Designing an antibody Fv against UPF0235 protein SSCH_1070002

An arginine on a loop of UPF0235 protein SSCH_1070002, from Clostridia, meets both chains of the starting antibody.

Target sequence: MIGLSWVTSFSEGARIQVRVQPRASRNEITGIRGDCLRIKLTAPPVDGEANKRLTKFLGQVLRCGSGRIKIARGATGRCKLLEITGVTEDEVRRLVGDCCQKRV

Starting design: VH: EVQLVQSGAEVKKPGESLKISCQAFGYTFTKYHLEWIRQMPGQGLEWIGLIRPRFSFANYNENFKGQATLSADKSSSTAYLQWSSLKASDTAMYFCARGPFLSSPGPVLDYWGQGTMVTVSS VL: DVVMTQTPLSLPVTPGEPASISCTSGQSLLLFGTNNGLHWYLQKPGQSPKLLIYKASNRFSGVPDRFSGSGSGTDFTLKISRVEAEDVGVYFCSQGLQAPTTFGQGTKLEIK

Modelled complex:
Amino acid sequence: MIGLSWVTSFSEGARIQVRVQPRASRNEITGIRGDCLRIKLTAPPVDGEANKRLTKFLGQVLRCGSGRIKIARGATGRCKLLEITGVTEDEVRRLVGDCCQKRV
Amino acid sequence: EVQLVQSGAEVKKPGESLKISCQAFGYTFTKYHLEWIRQMPGQGLEWIGLIRPRFSFANYNENFKGQATLSADKSSSTAYLQWSSLKASDTAMYFCARGPFLSSPGPVLDYWGQGTMVTVSS
Amino acid sequence: DVVMTQTPLSLPVTPGEPASISCTSGQSLLLFGTNNGLHWYLQKPGQSPKLLIYKASNRFSGVPDRFSGSGSGTDFTLKISRVEAEDVGVYFCSQGLQAPTTFGQGTKLEIK
């Protein structure tokens, strides 16, 4: 099956599709479903705060810091498209641990 | 054979700066992170940060932002750790280590340099 | 930061006997049902740390099969089935799932 990937390349780095669940007891990556990386955040469902915690958390996981992460689409919703500069698609898959699950 | 070779021991006074090196051999330098870890005498391990040699981008432990600067020279396969304004509490063994292979799963911090002892005393 | 806690901190062992070291993380290290972030290192006296076990249970190249890792989520164990004199040193667990990388306090294994 050919479907959309939760992570893709672009000229400056990688794009990640995420689905956010706010008001969690802790920040965590819970899995991949379809074309989205599923993430729980401790933030309230106020868009600005949830976005800030999302970029901080992913900056820690991707070891790039929050300043390299931009919310390109869906800033006001739970489904978001992120652009991360200075990392490759393969690096994102390696650091998140999905590299062995990639469909051929 | 994979090997990381660090510059020699240094004795410093408080307020001086530090620049130590870590040269990589036996693998493609730009396909791995290069990470720095320190160990104070008789103590555990503290992660300082990493450099992505391909892009010359660094990521730091918050505890060391403003003090540590990481860089890399792709042409010589060498990473550098610079430290501004050393304190006596910065006395430690400083290690470089090879981070993860960026294209597939595998071990992390699998090869370490021999360490560079930095002593800061008045 | 993810806190990593090791027990015991000091482990005297008679050669030929088994040894066990516990590591607990302050949060789950599971990612997609695997323990991608938990690793074990040995620092022998006067040496740099060396990788023993990565991703909780995978022995690194050249590591004898008397070393094994197990556990999941927050609770992990390193076991040595029969301690040898060359196993003396400090054992560290670490998490590498999210920055900063953090290490346990270390377990000093000694021959008694």

Numbering runs sequentially along each chain, and residues without a chain label belong to the target. That arginine, R63, lies against heavy-chain L50 and N59 and hydrogen-bonds with light-chain G96 and T101. Nearby, E91 pairs with heavy-chain R52.

All structures and binding outcomes here are computed predictions, not measurements. Each round is compared with the current lead, initially the starting design.

Problem 1. Does heavy-chain L102F + light-chain L97F leave binding intact?

Solution. No, it impairs predicted binding. In CDR-H3, heavy-chain L102 only grazes D90 and R94, whereas phenylalanine rests against D90 and E91. Light-chain position 97 stays marginal. A nonpolar ring may suit those two acids poorly, though neither substitution is tested alone.

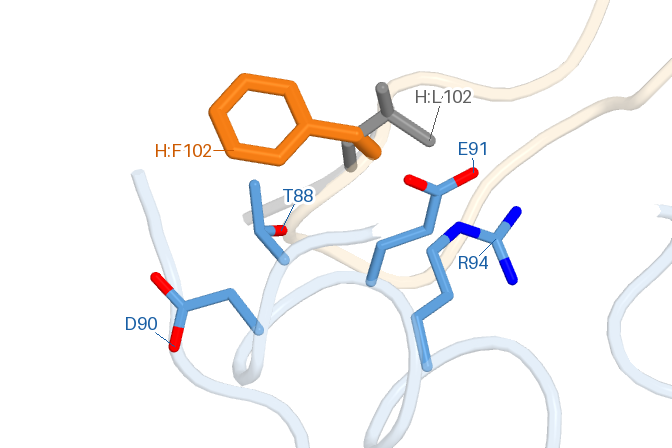
Heavy-chain L102F near D90, E91 and R94, with the old side chain gray, the new one orange and target residues blue. The close-ups each come from a single predicted structure, whose polar contacts are dashed; some don't hold up in repeat predictions, and the text doesn't count them.

Problem 2. Does heavy-chain N59D + S104A lose or gain affinity relative to the current lead?

Solution. It loses much of its predicted affinity. The CDR-H2 aspartate gains a salt bridge with R68 and a hydrogen bond to the G65 backbone, but leaves R63. The CDR-H3 alanine loses serine's backbone hydrogen bond to R94. The new polar contacts apparently cannot repay these losses.

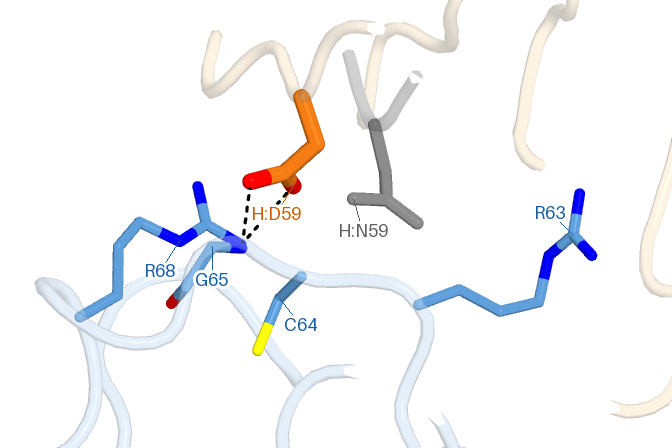
Heavy-chain N59D with R63, C64, G65 and R68.

Problem 3. With heavy-chain G99L + light-chain F32L, does the binder become less sticky?

Solution. No, it is predicted to be about equally sticky, and the lead stays. The CDR-L1 leucine keeps phenylalanine's contacts with I29 and V96 and adds G31, suggesting that a ring is dispensable. The heavy-chain leucine merely brushes R63.

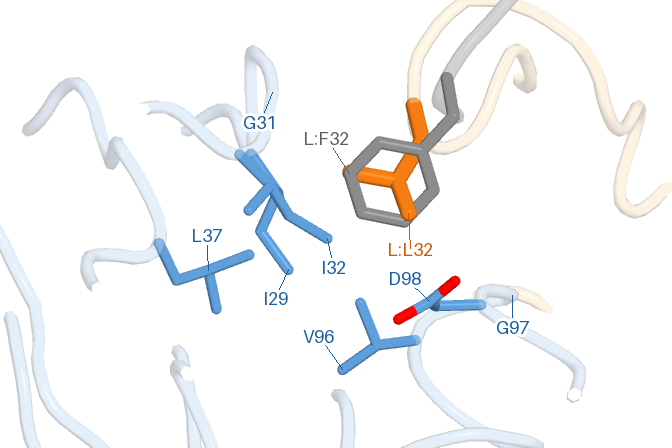
Light-chain F32L with I29, G31 and V96.

Problem 4. Is heavy-chain H33R + light-chain S28D + T101E tolerated without loss of affinity?

Solution. No, predicted affinity falls sharply. No reliable pose emerges, so only the old contacts offer clues. Heavy-chain H33 hydrogen-bonds to E91 and light-chain T101 to R63, while light-chain S28 is peripheral. The new charges look complementary, but longer side chains may not fit.

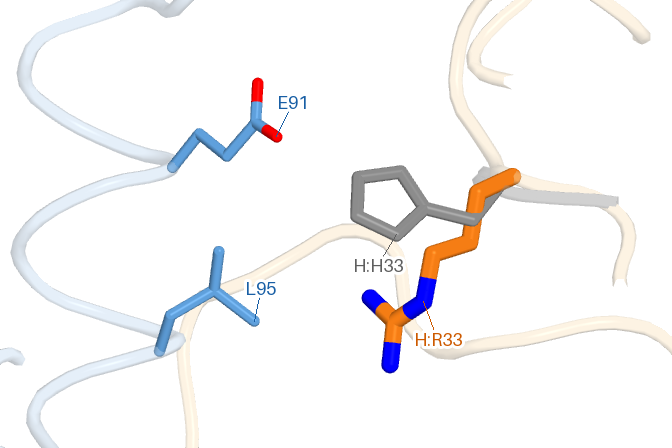
Heavy-chain H33R, laid onto the lead's pose, with E91 and L95.

Problem 5. If heavy-chain N59H + S103N were the only difference from the current lead, would binding remain the same?

Solution. Yes, modelled binding stays about the same, and neither substitution is kept. Histidine preserves asparagine's packing against R63 and C64, which may explain the tolerance, and heavy-chain N103 just reaches D90. R63 trades a hydrogen bond with light-chain G96 for one with heavy-chain H33.

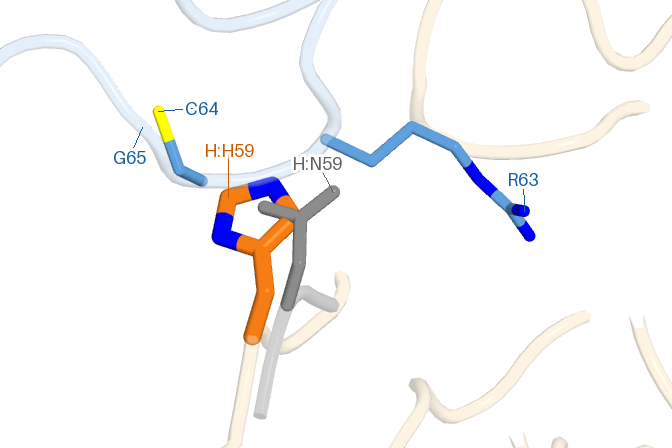
Heavy-chain N59H with R63, C64 and G65.

Problem 6. Is heavy-chain L102Y + light-chain G96E + T101Y deleterious to binding?

Solution. Yes, it is predicted to be deleterious. In CDR-L3, hydrogen bonds to R63 give way to a glutamate salt bridge and tyrosine packing. The pose shifts, and light-chain A99 loses its backbone bond with Q60, perhaps through crowding around R63. Heavy-chain Y102 also puts a ring against D90 and E91, as in round 1.

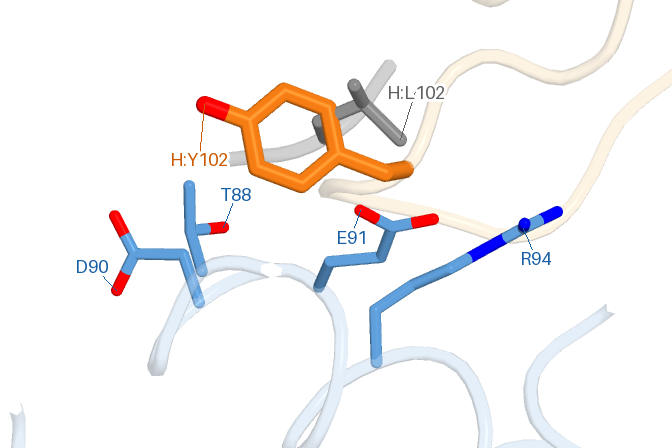
Heavy-chain L102Y with D90, E91 and R94.

Problem 7. Does heavy-chain S103R + V108D leave binding intact?

Solution. No, it severely impairs predicted binding. Neither original residue touches the target steadily, and the variant cannot be placed with confidence, so contacts do not explain the loss. The new charges might disturb the shape of CDR-H3.

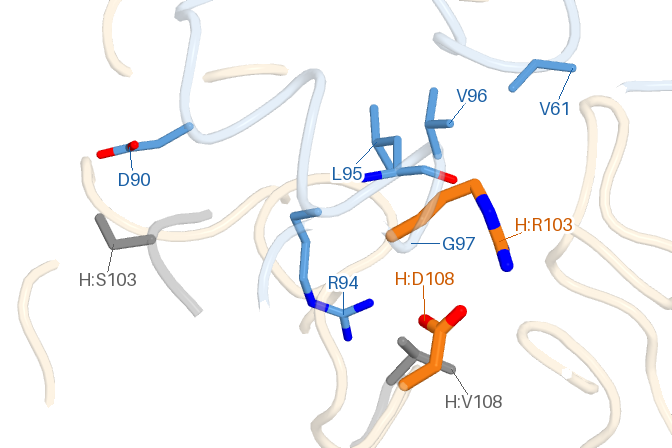
Heavy-chain S103R + V108D, laid onto the lead's pose, with D90, R94 and L95.

Problem 8. Does heavy-chain H33N + L50D + light-chain Q98V lose or gain affinity?

Solution. It loses predicted affinity by a wide margin. Heavy-chain N33 gives up histidine's hold on E91, and heavy-chain D50 scarcely reaches R63, where leucine packs. Light-chain V98 retains the Q60 contact. The binder shifts, losing the backbone bond from heavy-chain F101 to R94. An opposite charge near R63 seems no assured replacement for packing.

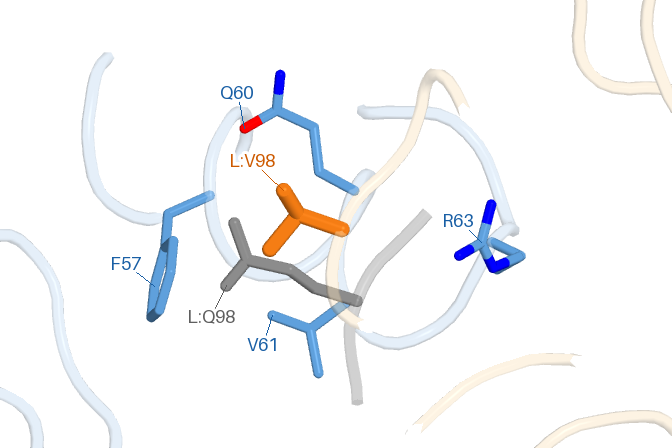
Light-chain Q98V with target F57, Q60, V61 and R63.

Problem 9. With heavy-chain F57A + light-chain T34G, does the binder become less sticky?

Solution. No, it is predicted to be stickier, and this becomes the current lead. Alanine largely gives up the CDR-H2 ring's contacts with R68 and G86, while light-chain position 34 has no steady contact either way. Light-chain L31 gains D98, and heavy-chain F101 loses its bond to R94. These changes do not readily explain the gain.

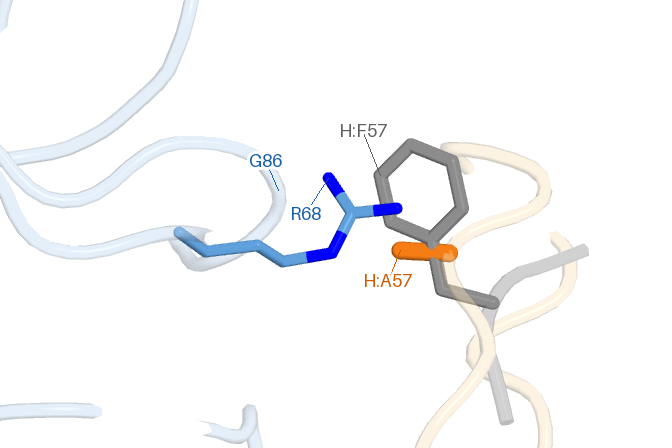
Heavy-chain F57A with R68 and G86.

Problem 10. Is heavy-chain L50M + F55H tolerated without loss of affinity?

Solution. No, computed affinity drops. Methionine still lies against R63, but histidine only skims G86, where phenylalanine covers G86, V87 and T88, and the pose moves. A smaller, more polar ring probably covers this loop less well, although methionine may share the blame.

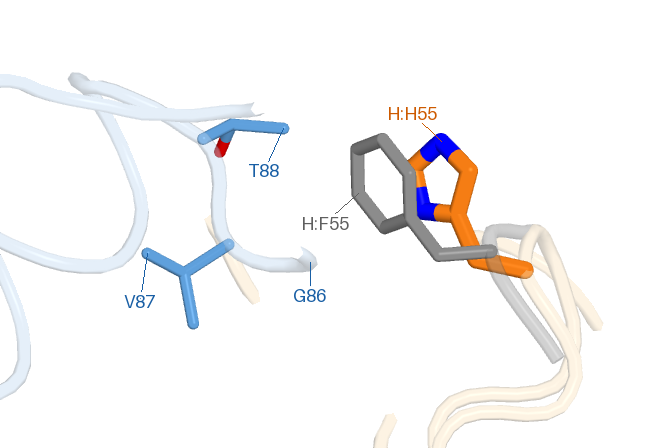
Heavy-chain F55H with G86, V87 and T88.

Problem 11. If heavy-chain R54M + P107L + light-chain F32S were the only difference, would binding remain the same?

Solution. Yes, predicted binding is about level, so the lead stands. Light-chain F32, against C99 and C100 in this lead, becomes a serine that hydrogen-bonds with the G97 and D98 backbones. That may offset heavy-chain L107 losing proline's contacts with R63 and L95. Heavy-chain position 54 stays at the fringe of T88.

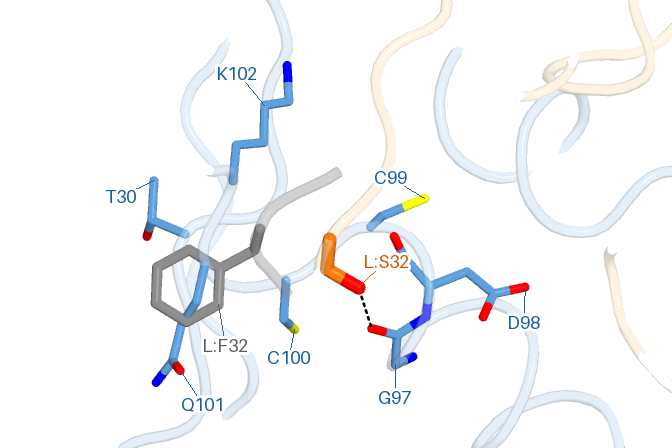
Light-chain F32S with G97, D98, C99 and C100.

Problem 12. Is heavy-chain S56W + light-chain K55R + A99Y deleterious to binding?

Solution. Yes, strongly so in the prediction, which gives no dependable pose. Light-chain A99 nestles against Q60 and R63 with a backbone bond to Q60, so tyrosine may be too large. Altering the light-chain K55 salt bridge with D98, or adding tryptophan near R68, could also contribute.

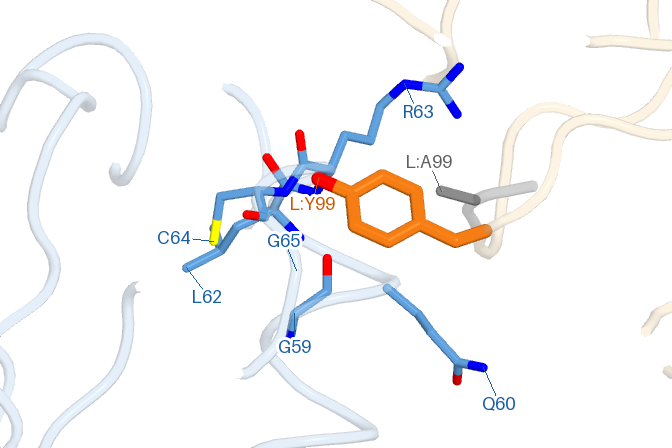
Light-chain A99Y with Q60, L62 and R63.

Problem 13. Does heavy-chain L50N + light-chain F32Y + L97F leave binding intact?

Solution. No, modelled binding is greatly impaired, and the pose is uncertain. As in round 8, a polar residue replaces the leucine against R63, a plausible cause. However, the light chain also adds a hydroxyl to the ring that meets C99 and C100, and repeats a substitution from round 1.

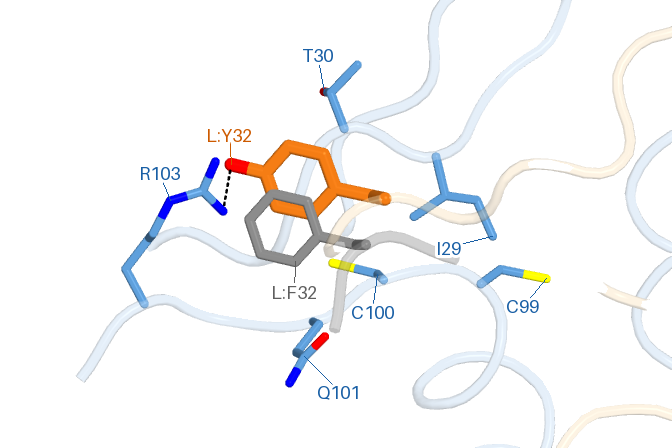
Light-chain F32Y with I29, T30, C99 and C100.

Problem 14. Does heavy-chain R52V + light-chain N35D lose or gain affinity?

Solution. It suffers a large predicted loss, with no trustworthy pose. Heavy-chain R52 forms a salt bridge with E91, hydrogen-bonds to the L62 and R63 backbones and leans on V87. Valine can supply none of those polar links. Since light-chain N35 has no steady contact, losing the arginine is the likelier cause.

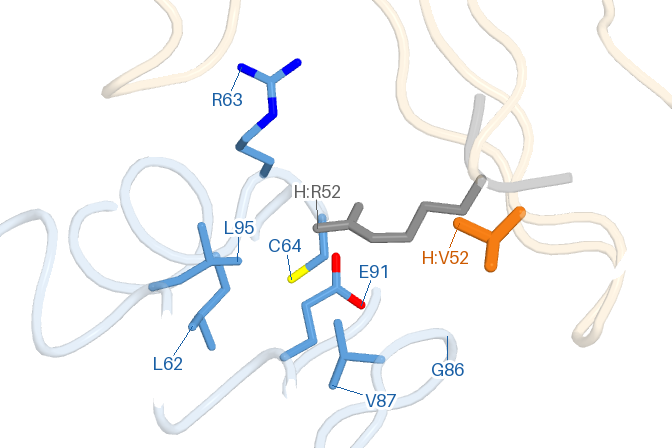
Heavy-chain R52V with L62, R63, V87 and E91.

Problem 15. With heavy-chain S104P + P107I, does the binder become less sticky?

Solution. No, it is expected to be stickier, and both substitutions join the lead. Isoleucine keeps the old proline's contact with L95 but not R63, while the new proline loses serine's faint touch on R94. Elsewhere, heavy-chain F101 regains its backbone bond to R94, and heavy-chain H33 and R54 settle against target E91 and T88, respectively. Moving the proline may shape CDR-H3 more favorably.

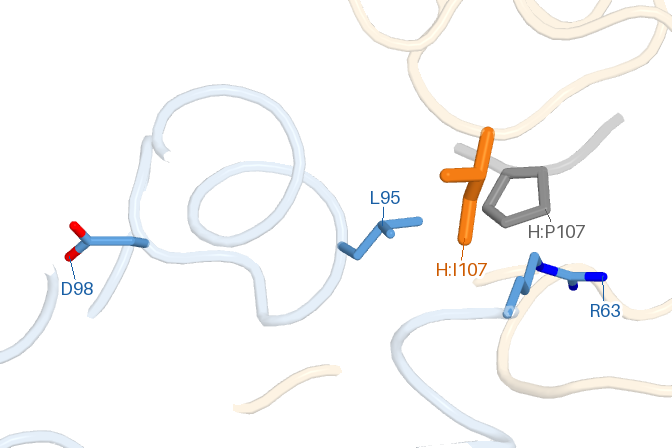
Heavy-chain P107I with R63, L95 and D98.

Problem 16. Is heavy-chain H33F + S103L + light-chain L31F tolerated without loss of affinity?

Solution. Yes, predicted affinity even improves, and all three are kept. In CDR-H1, phenylalanine forfeits histidine's hydrogen bond to E91 but packs against both E91 and L95. Light-chain F31 newly reaches V96, while heavy-chain position 103 still lacks steady contact. Heavy-chain P105 gains C100, and the light-chain L97 backbone bonds to R63. Better coverage of nonpolar L95 and V96 plausibly helps.

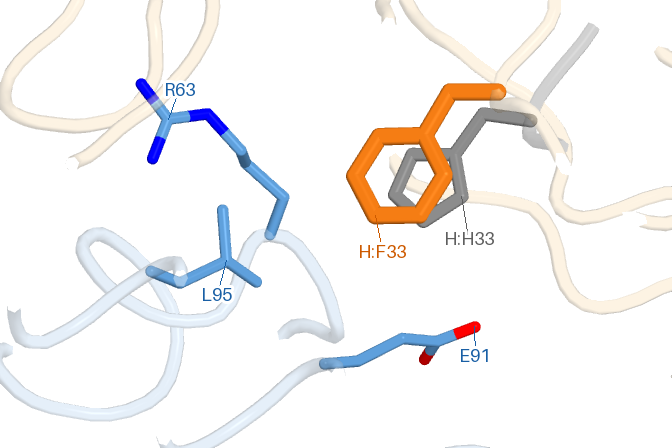
Heavy-chain H33F with R63, E91 and L95.

This is the best design overall, with a confidently modelled interface and far better predicted binding than the start. It carries heavy-chain H33F + F57A + S103L + S104P + P107I and light-chain L31F + T34G.

Final design: VH: EVQLVQSGAEVKKPGESLKISCQAFGYTFTKYFLEWIRQMPGQGLEWIGLIRPRFSAANYNENFKGQATLSADKSSSTAYLQWSSLKASDTAMYFCARGPFLLPPGIVLDYWGQGTMVTVSS VL: DVVMTQTPLSLPVTPGEPASISCTSGQSLLFFGGNNGLHWYLQKPGQSPKLLIYKASNRFSGVPDRFSGSGSGTDFTLKISRVEAEDVGVYFCSQGLQAPTTFGQGTKLEIK

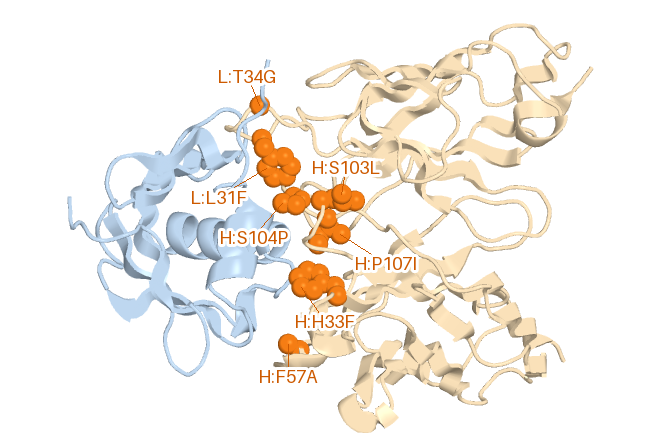
The final complex, with the target pale blue, the binder pale orange and side chains that differ from the start as orange spheres.

The predictions favor a binder that surrounds R63 with packing and backbone hydrogen bonds. That means leucine at heavy-chain 50, asparagine or histidine at heavy-chain 59, and small residues at light-chain 96 and 99. They also favor heavy-chain R52 to link E91 with the L62 and R63 backbones, and heavy-chain F55 to cover G86 through T88.

Around L95 and V96, they favor hydrophobic side chains, namely heavy-chain F33 and I107 and light-chain F31, with the CDR-H3 backbone bonding to neighboring R94. Heavy-chain 57 can be small, and light-chain 32 accepts leucine or serine in the combinations tried.

Because substitutions always come in groups, these preferences are inferences. With that caution, the predictions argue against acidic or bulky residues crowded around R63, rings at heavy-chain 102, new charges in CDR-H3, and removing the arginine that pairs with E91.